Target, a group-specific protein from Bacillaceae: MFDLEALKEMRRQADEISYACMSRQFFRDEKSLKQALDHICRTLGMFTDMEIKKLKGENIPYDPQSYMRGRMSLAYNAVMNSQEDDQYPA

Starting binder, a nanobody (VHH): QVQLQESGGGLVQAGSSLRLACAATGSTDNIFIMGWYRQAPGKQRGMVAIIIRNGNTKYADSVKGRFTISRDNAKNTVYLQMNSLKPEDTATYYCHAVSLISVGFGPLAIDYWGQGTQVTVSS

In silico complex, binder last:
Amino acid sequence: MFDLEALKEMRRQADEISYACMSRQFFRDEKSLKQALDHICRTLGMFTDMEIKKLKGENIPYDPQSYMRGRMSLAYNAVMNSQEDDQYPA
Amino acid sequence: QVQLQESGGGLVQAGSSLRLACAATGSTDNIFIMGWYRQAPGKQRGMVAIIIRNGNTKYADSVKGRFTISRDNAKNTVYLQMNSLKPEDTATYYCHAVSLISVGFGPLAIDYWGQGTQVTVSS
Repeated sequence: MFDLEALKEMRRQADEISYACMSRQFFRDEKSLKQALDHICRTLGMFTDMEIKKLKGENIPYDPQSYMRGRMSLAYNAVMNSQEDDQYPA
Repeated sequence: QVQLQESGGGLVQAGSSLRLACAATGSTDNIFIMGWYRQAPGKQRGMVAIIIRNGNTKYADSVKGRFTISRDNAKNTVYLQMNSLKPEDTATYYCHAVSLISVGFGPLAIDYWGQGTQVTVSS
């Protein structure tokens, strides 16, 4: 089960990642962006698998909230901690 | 709505230090980025330093190693410590903030600017 505060923080992280990826102020290191994309896709994969299982009447994975929070944190750090960004114009 | 107030500018000799402060008031909960931009006469406004909600910082190449941005979250205030000042650092320094508001399925970014504080570095 997801709690409200975890959902709010994951939504805030998604908003900040979305903004940072399109901003001139942030870096666009290909490796960091690929890592972030992978983590976000795995987050979406966990959520959609959970919803598929609900629709089929199947058991939900042990802790989808913990998995998704972990993946979102890894994506966030990949985008926000990218190096070499200072070489691009603001 | 966010209001930004700069302070700490002035006239100093080359090699000196200054510390700028920018206090944010109003609806500050959604601020994602705060930072400093500067504009010298005849030049475009350029990024000097930013600090992100997670504490990470970024600097323009021209100020790395000399300037440090920091934040006091309790006061919603960011500081720019400017050391080893050079005449080319002369500019109006503007505080900048970006708030992110959730709209539908994505963010709406709102930019706020201070009125600027003058820094003049004489040789």

Residues are numbered sequentially along each chain, not by an antibody scheme. All structures and binding outcomes here were computed rather than measured.

The site combined a charged helical stretch of the target (Glu9, Arg12, Asp15, Glu16), a hydrophobic patch (Tyr19, Phe26, Met80) and polar neighbours such as Gln25 and Asn81. All three of the binder's CDR loops reached it. The starting design served as the first running best.

## Variant 1: positions 58, 96 and 102

The swaps were Lys58Met + His96Asn + Ser102Lys. Lys58 had rested on the target's Phe26, Ser102 had hydrogen-bonded to its Asp15, and His96 had made no stable contact. Predicted binding went down sharply. No reliable complex emerged, so the loss could not be traced to any one swap.

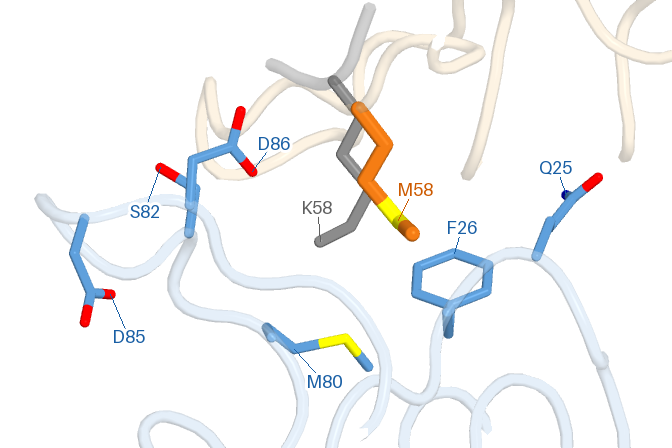
Lys58Met near the target's Gln25, Phe26 and Met80, with the old side chain gray, the new one orange and target residues blue. Dashes in these pictures mark polar contacts in a single prediction; only those that persist from model to model count as bonds in the text.

## Variant 2: positions 29 and 53

Next came Asp29Tyr + Arg53Tyr. Asp29's backbone had hydrogen-bonded to the target's Arg12, while Arg53 had lain against Arg12 and formed salt bridges with Glu9 and Glu16. What followed for predicted binding was impairment. The binder could not be placed with confidence. Tyrosine cannot form salt bridges, which may have contributed.

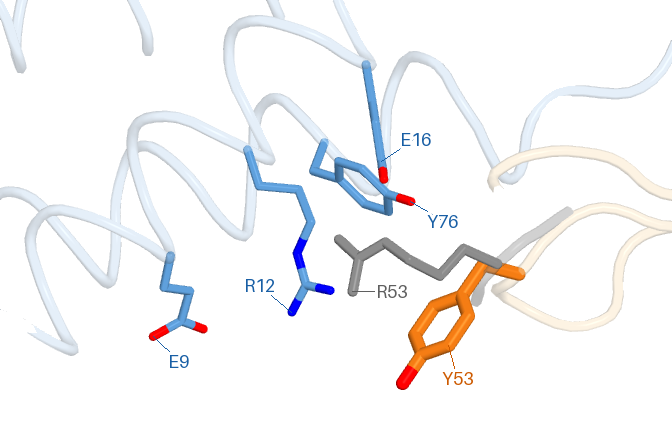
Arg53Tyr with the target's Glu9, Arg12, Glu16 and Tyr76.

## Variant 3: position 100

Leu100Gly changed a CDR3 residue that had packed against the target's Glu16 and Tyr19. Modeling suggested that the binder lost much of its affinity. No dependable binding geometry remained. Glycine probably left a gap against the tyrosine ring and made the loop more flexible.

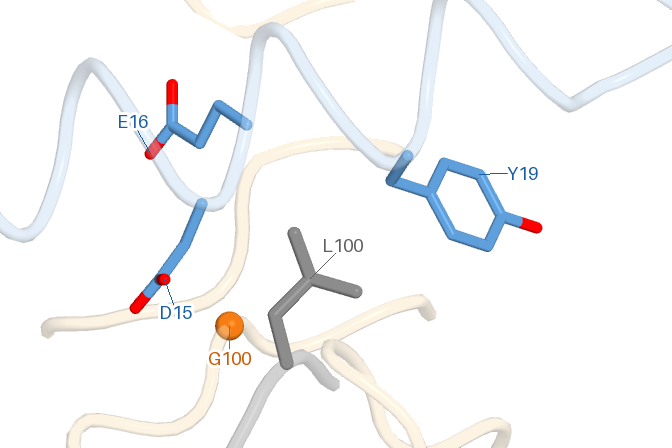
Leu100Gly with the target's Asp15, Glu16 and Tyr19.

## Variant 4: position 105

Phe105Tyr added a hydroxyl to a ring that had only grazed the target's Arg11. According to the structural model, this left binding essentially unaffected, and the swap was not kept. Tyr105 found no lasting partner, and the binder's Lys58 came off the target's Phe26. Position 105 was probably too peripheral for this small change to matter.

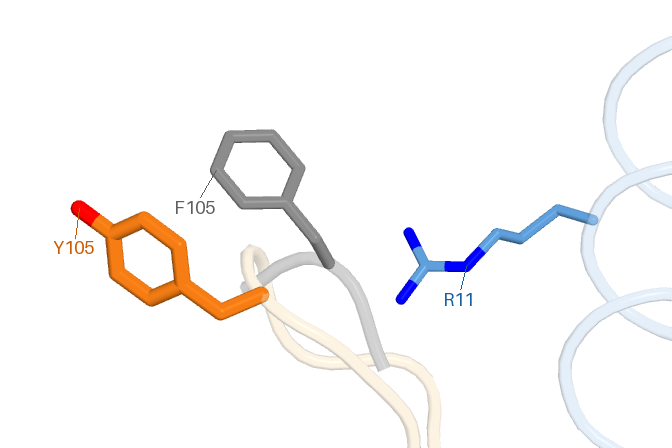
Phe105Tyr beside the target's Arg11.

## Variant 5: positions 102 and 107

Ser102Asp + Pro107Asp replaced the serine bonded to the target's Asp15 and a proline resting on its Asp15 and Ser18. The running best was predicted to remain much the better binder. The variant gave no credible pose. Placing carboxylates beside Asp15 likely caused repulsion, and removing proline may also have loosened CDR3.

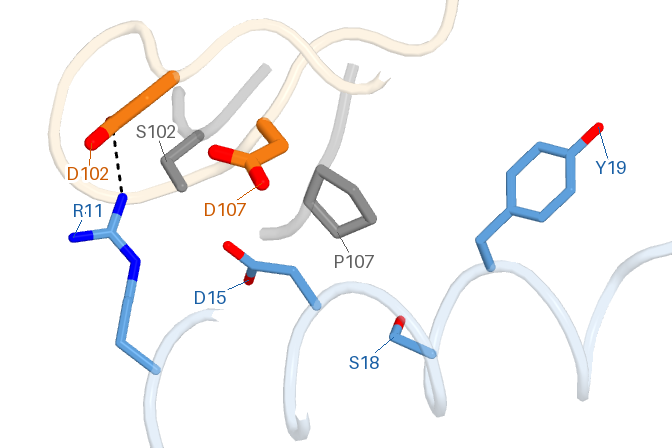
Ser102Asp + Pro107Asp with the target's Arg11, Asp15, Ser18 and Tyr19.

## Variant 6: positions 56 and 102

In Asn56Val + Ser102His, the outgoing asparagine had hydrogen-bonded to the target's Asn81 and Met80 backbone, and the serine to its Asp15. This variant was a stronger predicted binder and became the running best.

Val56 only brushed the target's Met80, Asn81 and Gln83. His102 kept the Asp15 bond and added packing against Arg11 and Asp15, as a polar ring can. The binder also gained hydrogen bonds from its Ile31 backbone to the target's Arg12, and from Lys58 to the target's Ser82 backbone. The extra packing may have helped, though the swaps were not separated here.

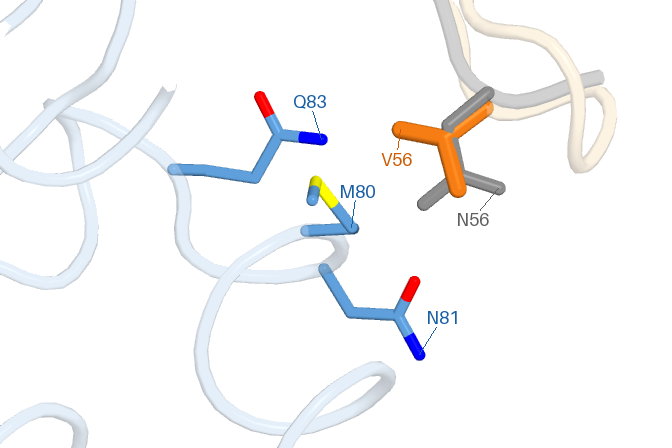
Asn56Val with the target's Met80, Asn81 and Gln83.

## Variant 7: positions 32, 50 and 53

The swaps were Phe32Ser + Ile50Arg + Arg53Lys. Phe32 had nestled among the target's Glu16, Tyr19, Phe26 and Met80, Ile50 had skimmed its Gln25, and Arg53 had bridged its Glu9 and Glu16. Computed binding fell steeply.

The binder shifted, leaving Ser32 and Arg50 with only glancing contacts. Lys53 formed neither salt bridge but stayed near the target's like-charged Arg12. Losing hydrophobic packing and charge pairing together was the likely cause.

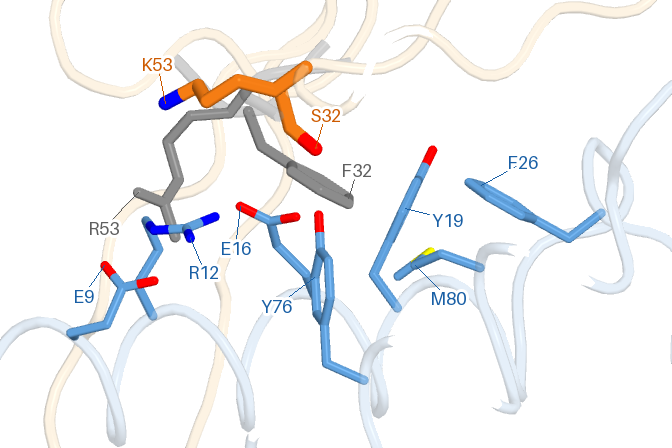
Phe32Ser + Arg53Lys with the target's Glu9, Arg12, Glu16, Tyr19, Phe26 and Met80.

## Variant 8: position 102

His102Gln replaced the ring that had packed on the target's Arg11 and Asp15 and hydrogen-bonded to Asp15. The result was impaired binding in the model. Gln102 retained the hydrogen bond and the Arg11 contact but no longer packed on Asp15, and the binder's Ile31 and Lys58 lost their hydrogen bonds. This suggested that histidine's shape mattered as well as its polarity.

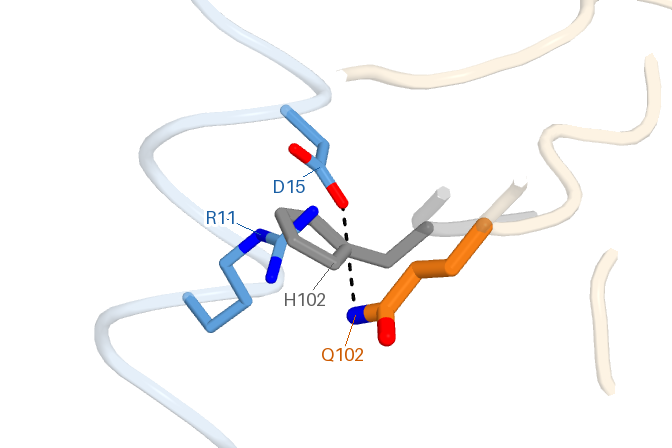
His102Gln with the target's Arg11 and Asp15.

## Variant 9: positions 53, 54 and 58

Arg53Met + Asn54Ser + Lys58Leu altered CDR2. Arg53 had paired with the target's glutamates, Asn54 had lain on its Tyr76, and Lys58 had contacted its Phe26 and Ser82 backbone. Modeling suggested that the binder lost affinity.

In a displaced pose, Met53 had no steady partner, Ser54 scarcely reached Tyr76, and Leu58 rested on the target's Gln25. The binder's Phe32 also left the target's Phe26. Stripping CDR2 of its charged contacts may have let the binder slide.

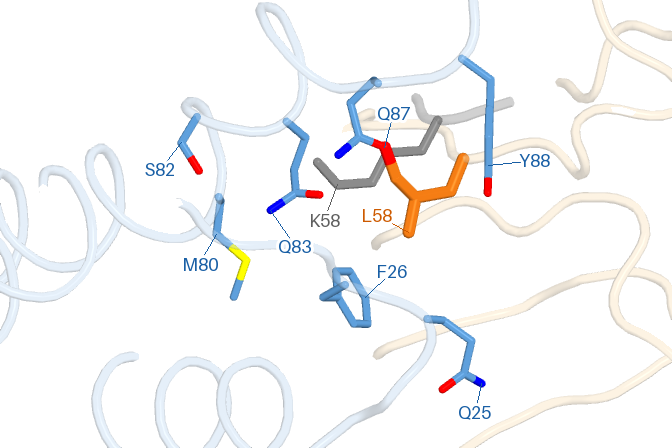
Lys58Leu with the target's Gln25, Phe26, Ser82 and Gln83.

## Variant 10: positions 52 and 56

Ile52Glu + Val56Thr made two hydrophobic residues more polar. Ile52 had packed on the target's Phe26, and Val56 had lightly touched its Met80, Asn81 and Gln83. According to the structural model, binding decreased.

Glu52 stayed on Phe26 and formed a salt bridge with the target's Arg28, while Thr56 met Phe26 and Gln83. However, the binder moved, losing its backbone bonds to Arg12 and its Phe32 contact with Phe26. The new salt bridge apparently did not repay that disruption.

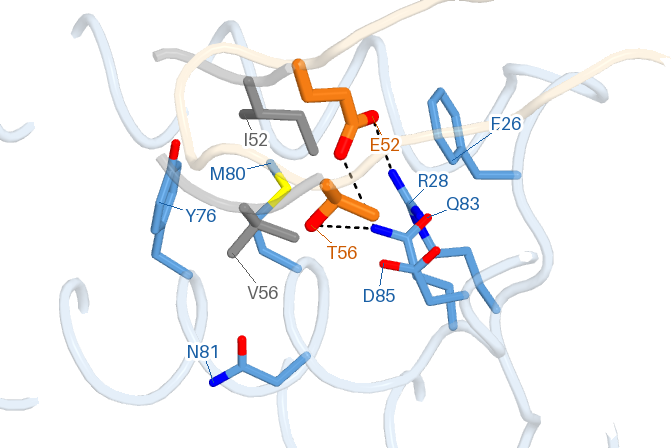
Ile52Glu + Val56Thr with the target's Phe26, Arg28, Met80 and Gln83.

## Variant 11: positions 56, 98 and 102

Val56Asn + Val98Ile + His102Ser restored two starting residues and enlarged a valine lying on the target's Tyr19. Val56 had sat loosely near the target's Met80, and His102 against its Arg11 and Asp15. The running best was expected to stay the better binder.

The pose shifted. Asn56 and Ser102 recovered their original hydrogen bonds and Ile98 still met Tyr19, but histidine's packing was gone. Undoing the earlier pair could explain the decline, leaving isoleucine's own effect uncertain.

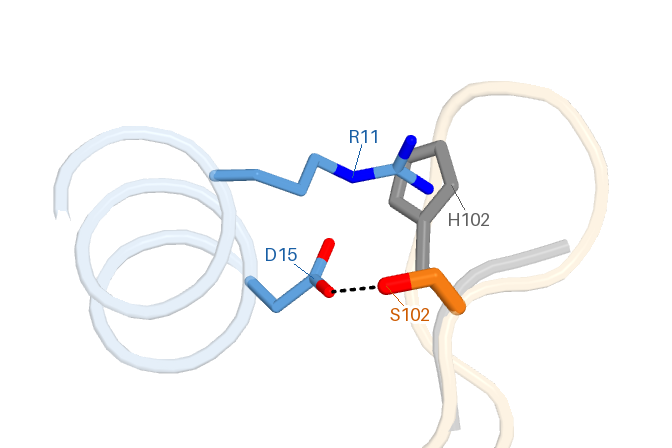
His102Ser with the target's Arg11 and Asp15.

## Variant 12: position 32

Phe32Ala removed the ring seated among the target's Glu16, Tyr19, Phe26 and Met80. This variant was a weaker predicted binder than the running best. Ala32 reached only Glu16, and the binder lost its backbone bonds to Arg12 and its salt bridge to Glu9. The ring probably both filled the hydrophobic patch and held neighbouring residues in place.

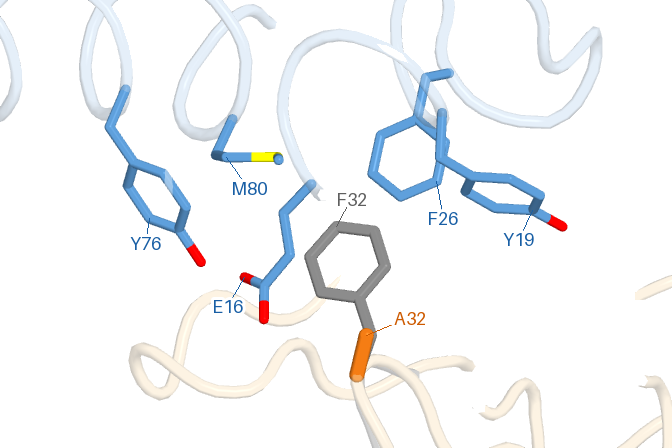
Phe32Ala with the target's Glu16, Tyr19, Phe26, Tyr76 and Met80.

## Variant 13: positions 31, 32 and 53

The swaps were Ile31Tyr + Phe32Lys + Arg53Ser. Ile31's backbone had bonded to the target's Arg12, Phe32 had occupied the hydrophobic patch, and Arg53 had paired with the target's Glu9 and Glu16. Predicted binding dropped heavily. No trustworthy complex was found. Plausibly, lysine suited the patch poorly and serine could not replace the salt bridges.

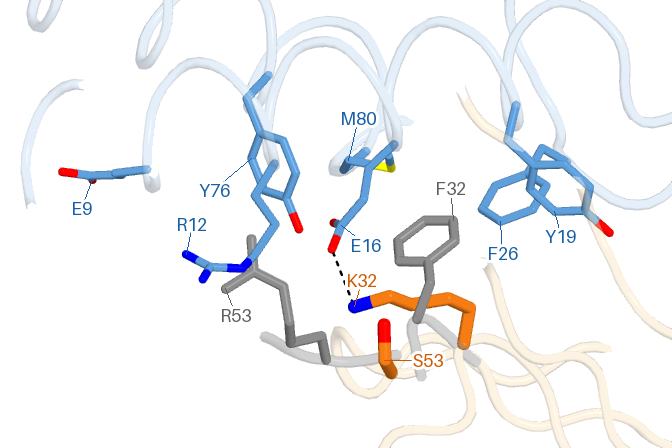
Phe32Lys + Arg53Ser with the target's Glu9, Glu16, Tyr19, Phe26 and Met80.

## Variant 14: positions 52, 59 and 100

In Ile52Leu + Tyr59Arg + Leu100Val, Ile52 had touched the target's Phe26, Leu100 its Glu16 and Tyr19, and Tyr59 nothing consistently. What followed was enhanced predicted binding, and all three swaps entered the running best.

Leu52 spanned the target's Phe26, Met80 and Gln83, and Val100 added Asp15 to the earlier contacts. Arg59 engaged the target's Asp85 through a salt bridge and a backbone hydrogen bond, while the binder's Val56 settled onto Gln83 and Glu84. These gains seemingly outweighed losing the backbone bonds to Arg12 and the Glu9 salt bridge, though no single swap could be credited.

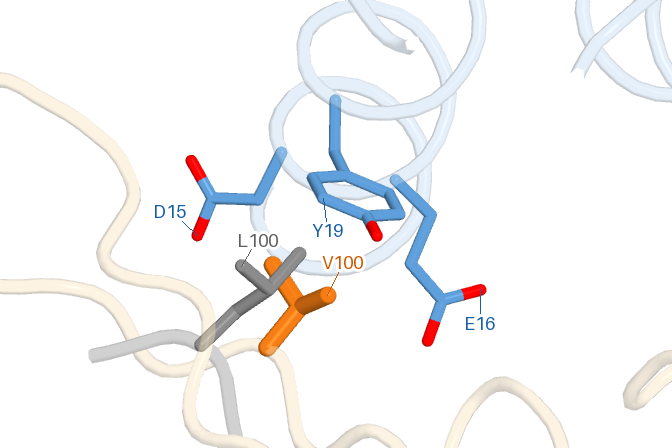
Leu100Val with the target's Asp15, Glu16 and Tyr19.

## Variant 15: position 30

Asn30Tyr replaced a CDR1 residue that had made no persistent contact. Modeling suggested that the binder gained affinity, and the swap was carried forward.

Tyr30 packed against the target's Arg12. The backbone bonds from the binder's Asp29 and Ile31 to Arg12 returned, as did the salt bridge between its Arg53 and the target's Glu9. Aromatic rings pack well against arginine, and this one probably steadied that edge of the interface.

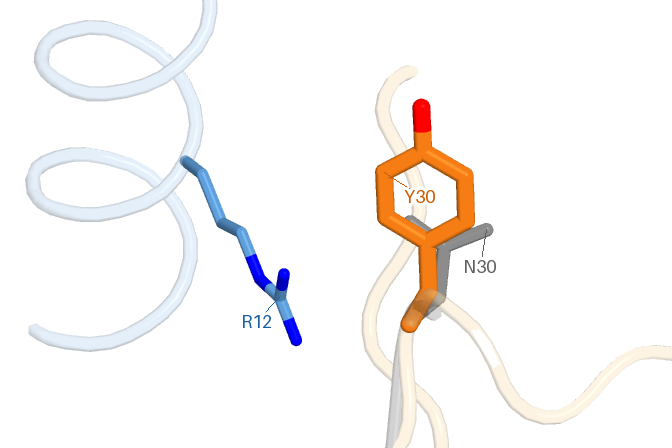
Asn30Tyr beside the target's Arg12.

## Variant 16: positions 53, 59 and 107

Arg53Glu + Arg59Tyr + Pro107Tyr changed the arginine paired with the target's Glu9 and Glu16, the arginine paired with its Asp85, and the proline on its Asp15. According to the structural model, binding decreased greatly.

The binder repositioned, with Glu53 making no stable contact and Tyr59 just reaching the target's Glu84. Tyr107 spread over the target's Asp15, Ser18 and Tyr19, but this apparently could not offset the lost salt bridges and likely repulsion at position 53.

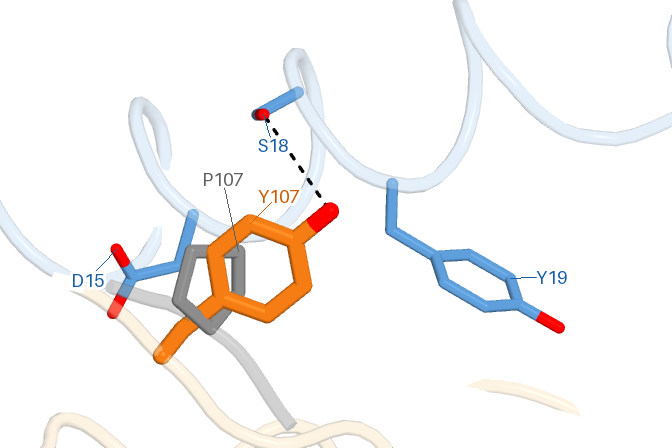
Pro107Tyr with the target's Asp15, Ser18 and Tyr19.

## Variant 17: positions 54 and 56

Before Asn54Thr + Val56Asn, Asn54 had packed on the target's Tyr76 and Met80 and hydrogen-bonded to its Asn77 and Asn81. Val56 had lain across the target's Met80, Asn81, Gln83 and Glu84. The running best was predicted to remain the better binder.

Thr54 kept the packing but lost the hydrogen bonds, and Asn56 traded its packing for a hydrogen bond to Glu84. Either loss could have contributed.

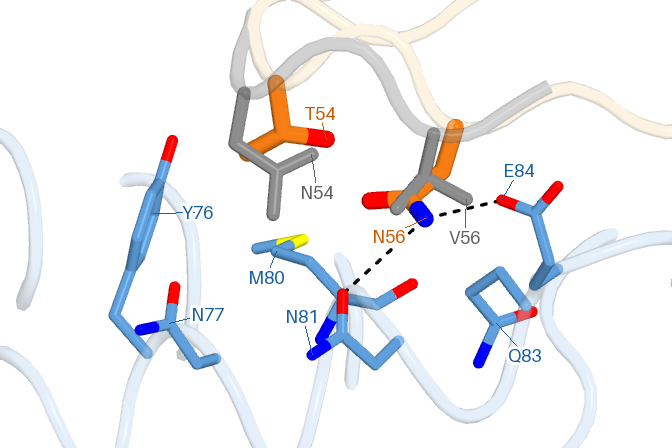
Asn54Thr + Val56Asn with the target's Tyr76, Asn77, Met80, Asn81, Gln83 and Glu84.

## What the predictions favored

The overall best was variant 15, carrying Asn30Tyr + Ile52Leu + Asn56Val + Tyr59Arg + Leu100Val + Ser102His. It was predicted to bind far better than the starting design, with moderate confidence in the modelled interface.

Final sequence: QVQLQESGGGLVQAGSSLRLACAATGSTDYIFIMGWYRQAPGKQRGMVAIILRNGVTKRADSVKGRFTISRDNAKNTVYLQMNSLKPEDTATYYCHAVSVIHVGFGPLAIDYWGQGTQVTVSS

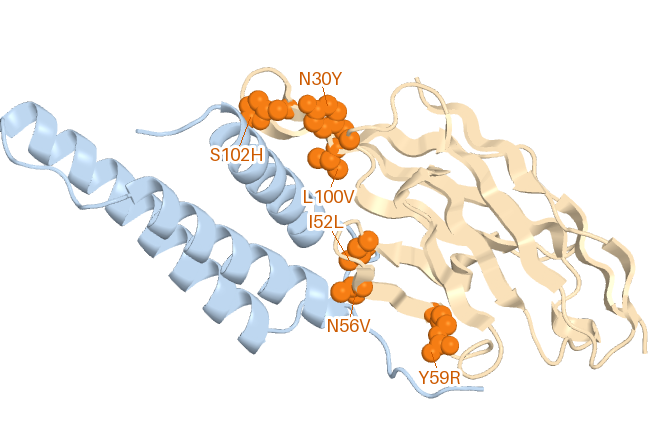
The final complex, with the target pale blue, the binder pale orange and side chains that differ from the start as orange spheres.

The predictions favored hydrophobic packing on the target's Tyr19, Phe26 and Met80, supplied by an aromatic ring at binder position 32 and aliphatic side chains at 52 and 100. Along the charged helix they favored rings: tyrosine at 30 against the target's Arg12, and histidine at 102 against its Arg11 and Asp15. Single swaps supported the choices at 30, 32 and 102, and the need for a side chain at 100.

Less directly, they favored arginine at 53 facing the target's Glu9 and Glu16, and at 59 facing its Asp85. Asparagine at 54 and valine at 56 suited the target's surface around Met80 and Asn81. These preferences came only from combined swaps, although every variant that replaced Arg53 fared worse.

The predictions argued against shrinking position 32, putting glycine at 100, placing acidic residues beside the target's own, and accepting a new contact at the cost of the established pose.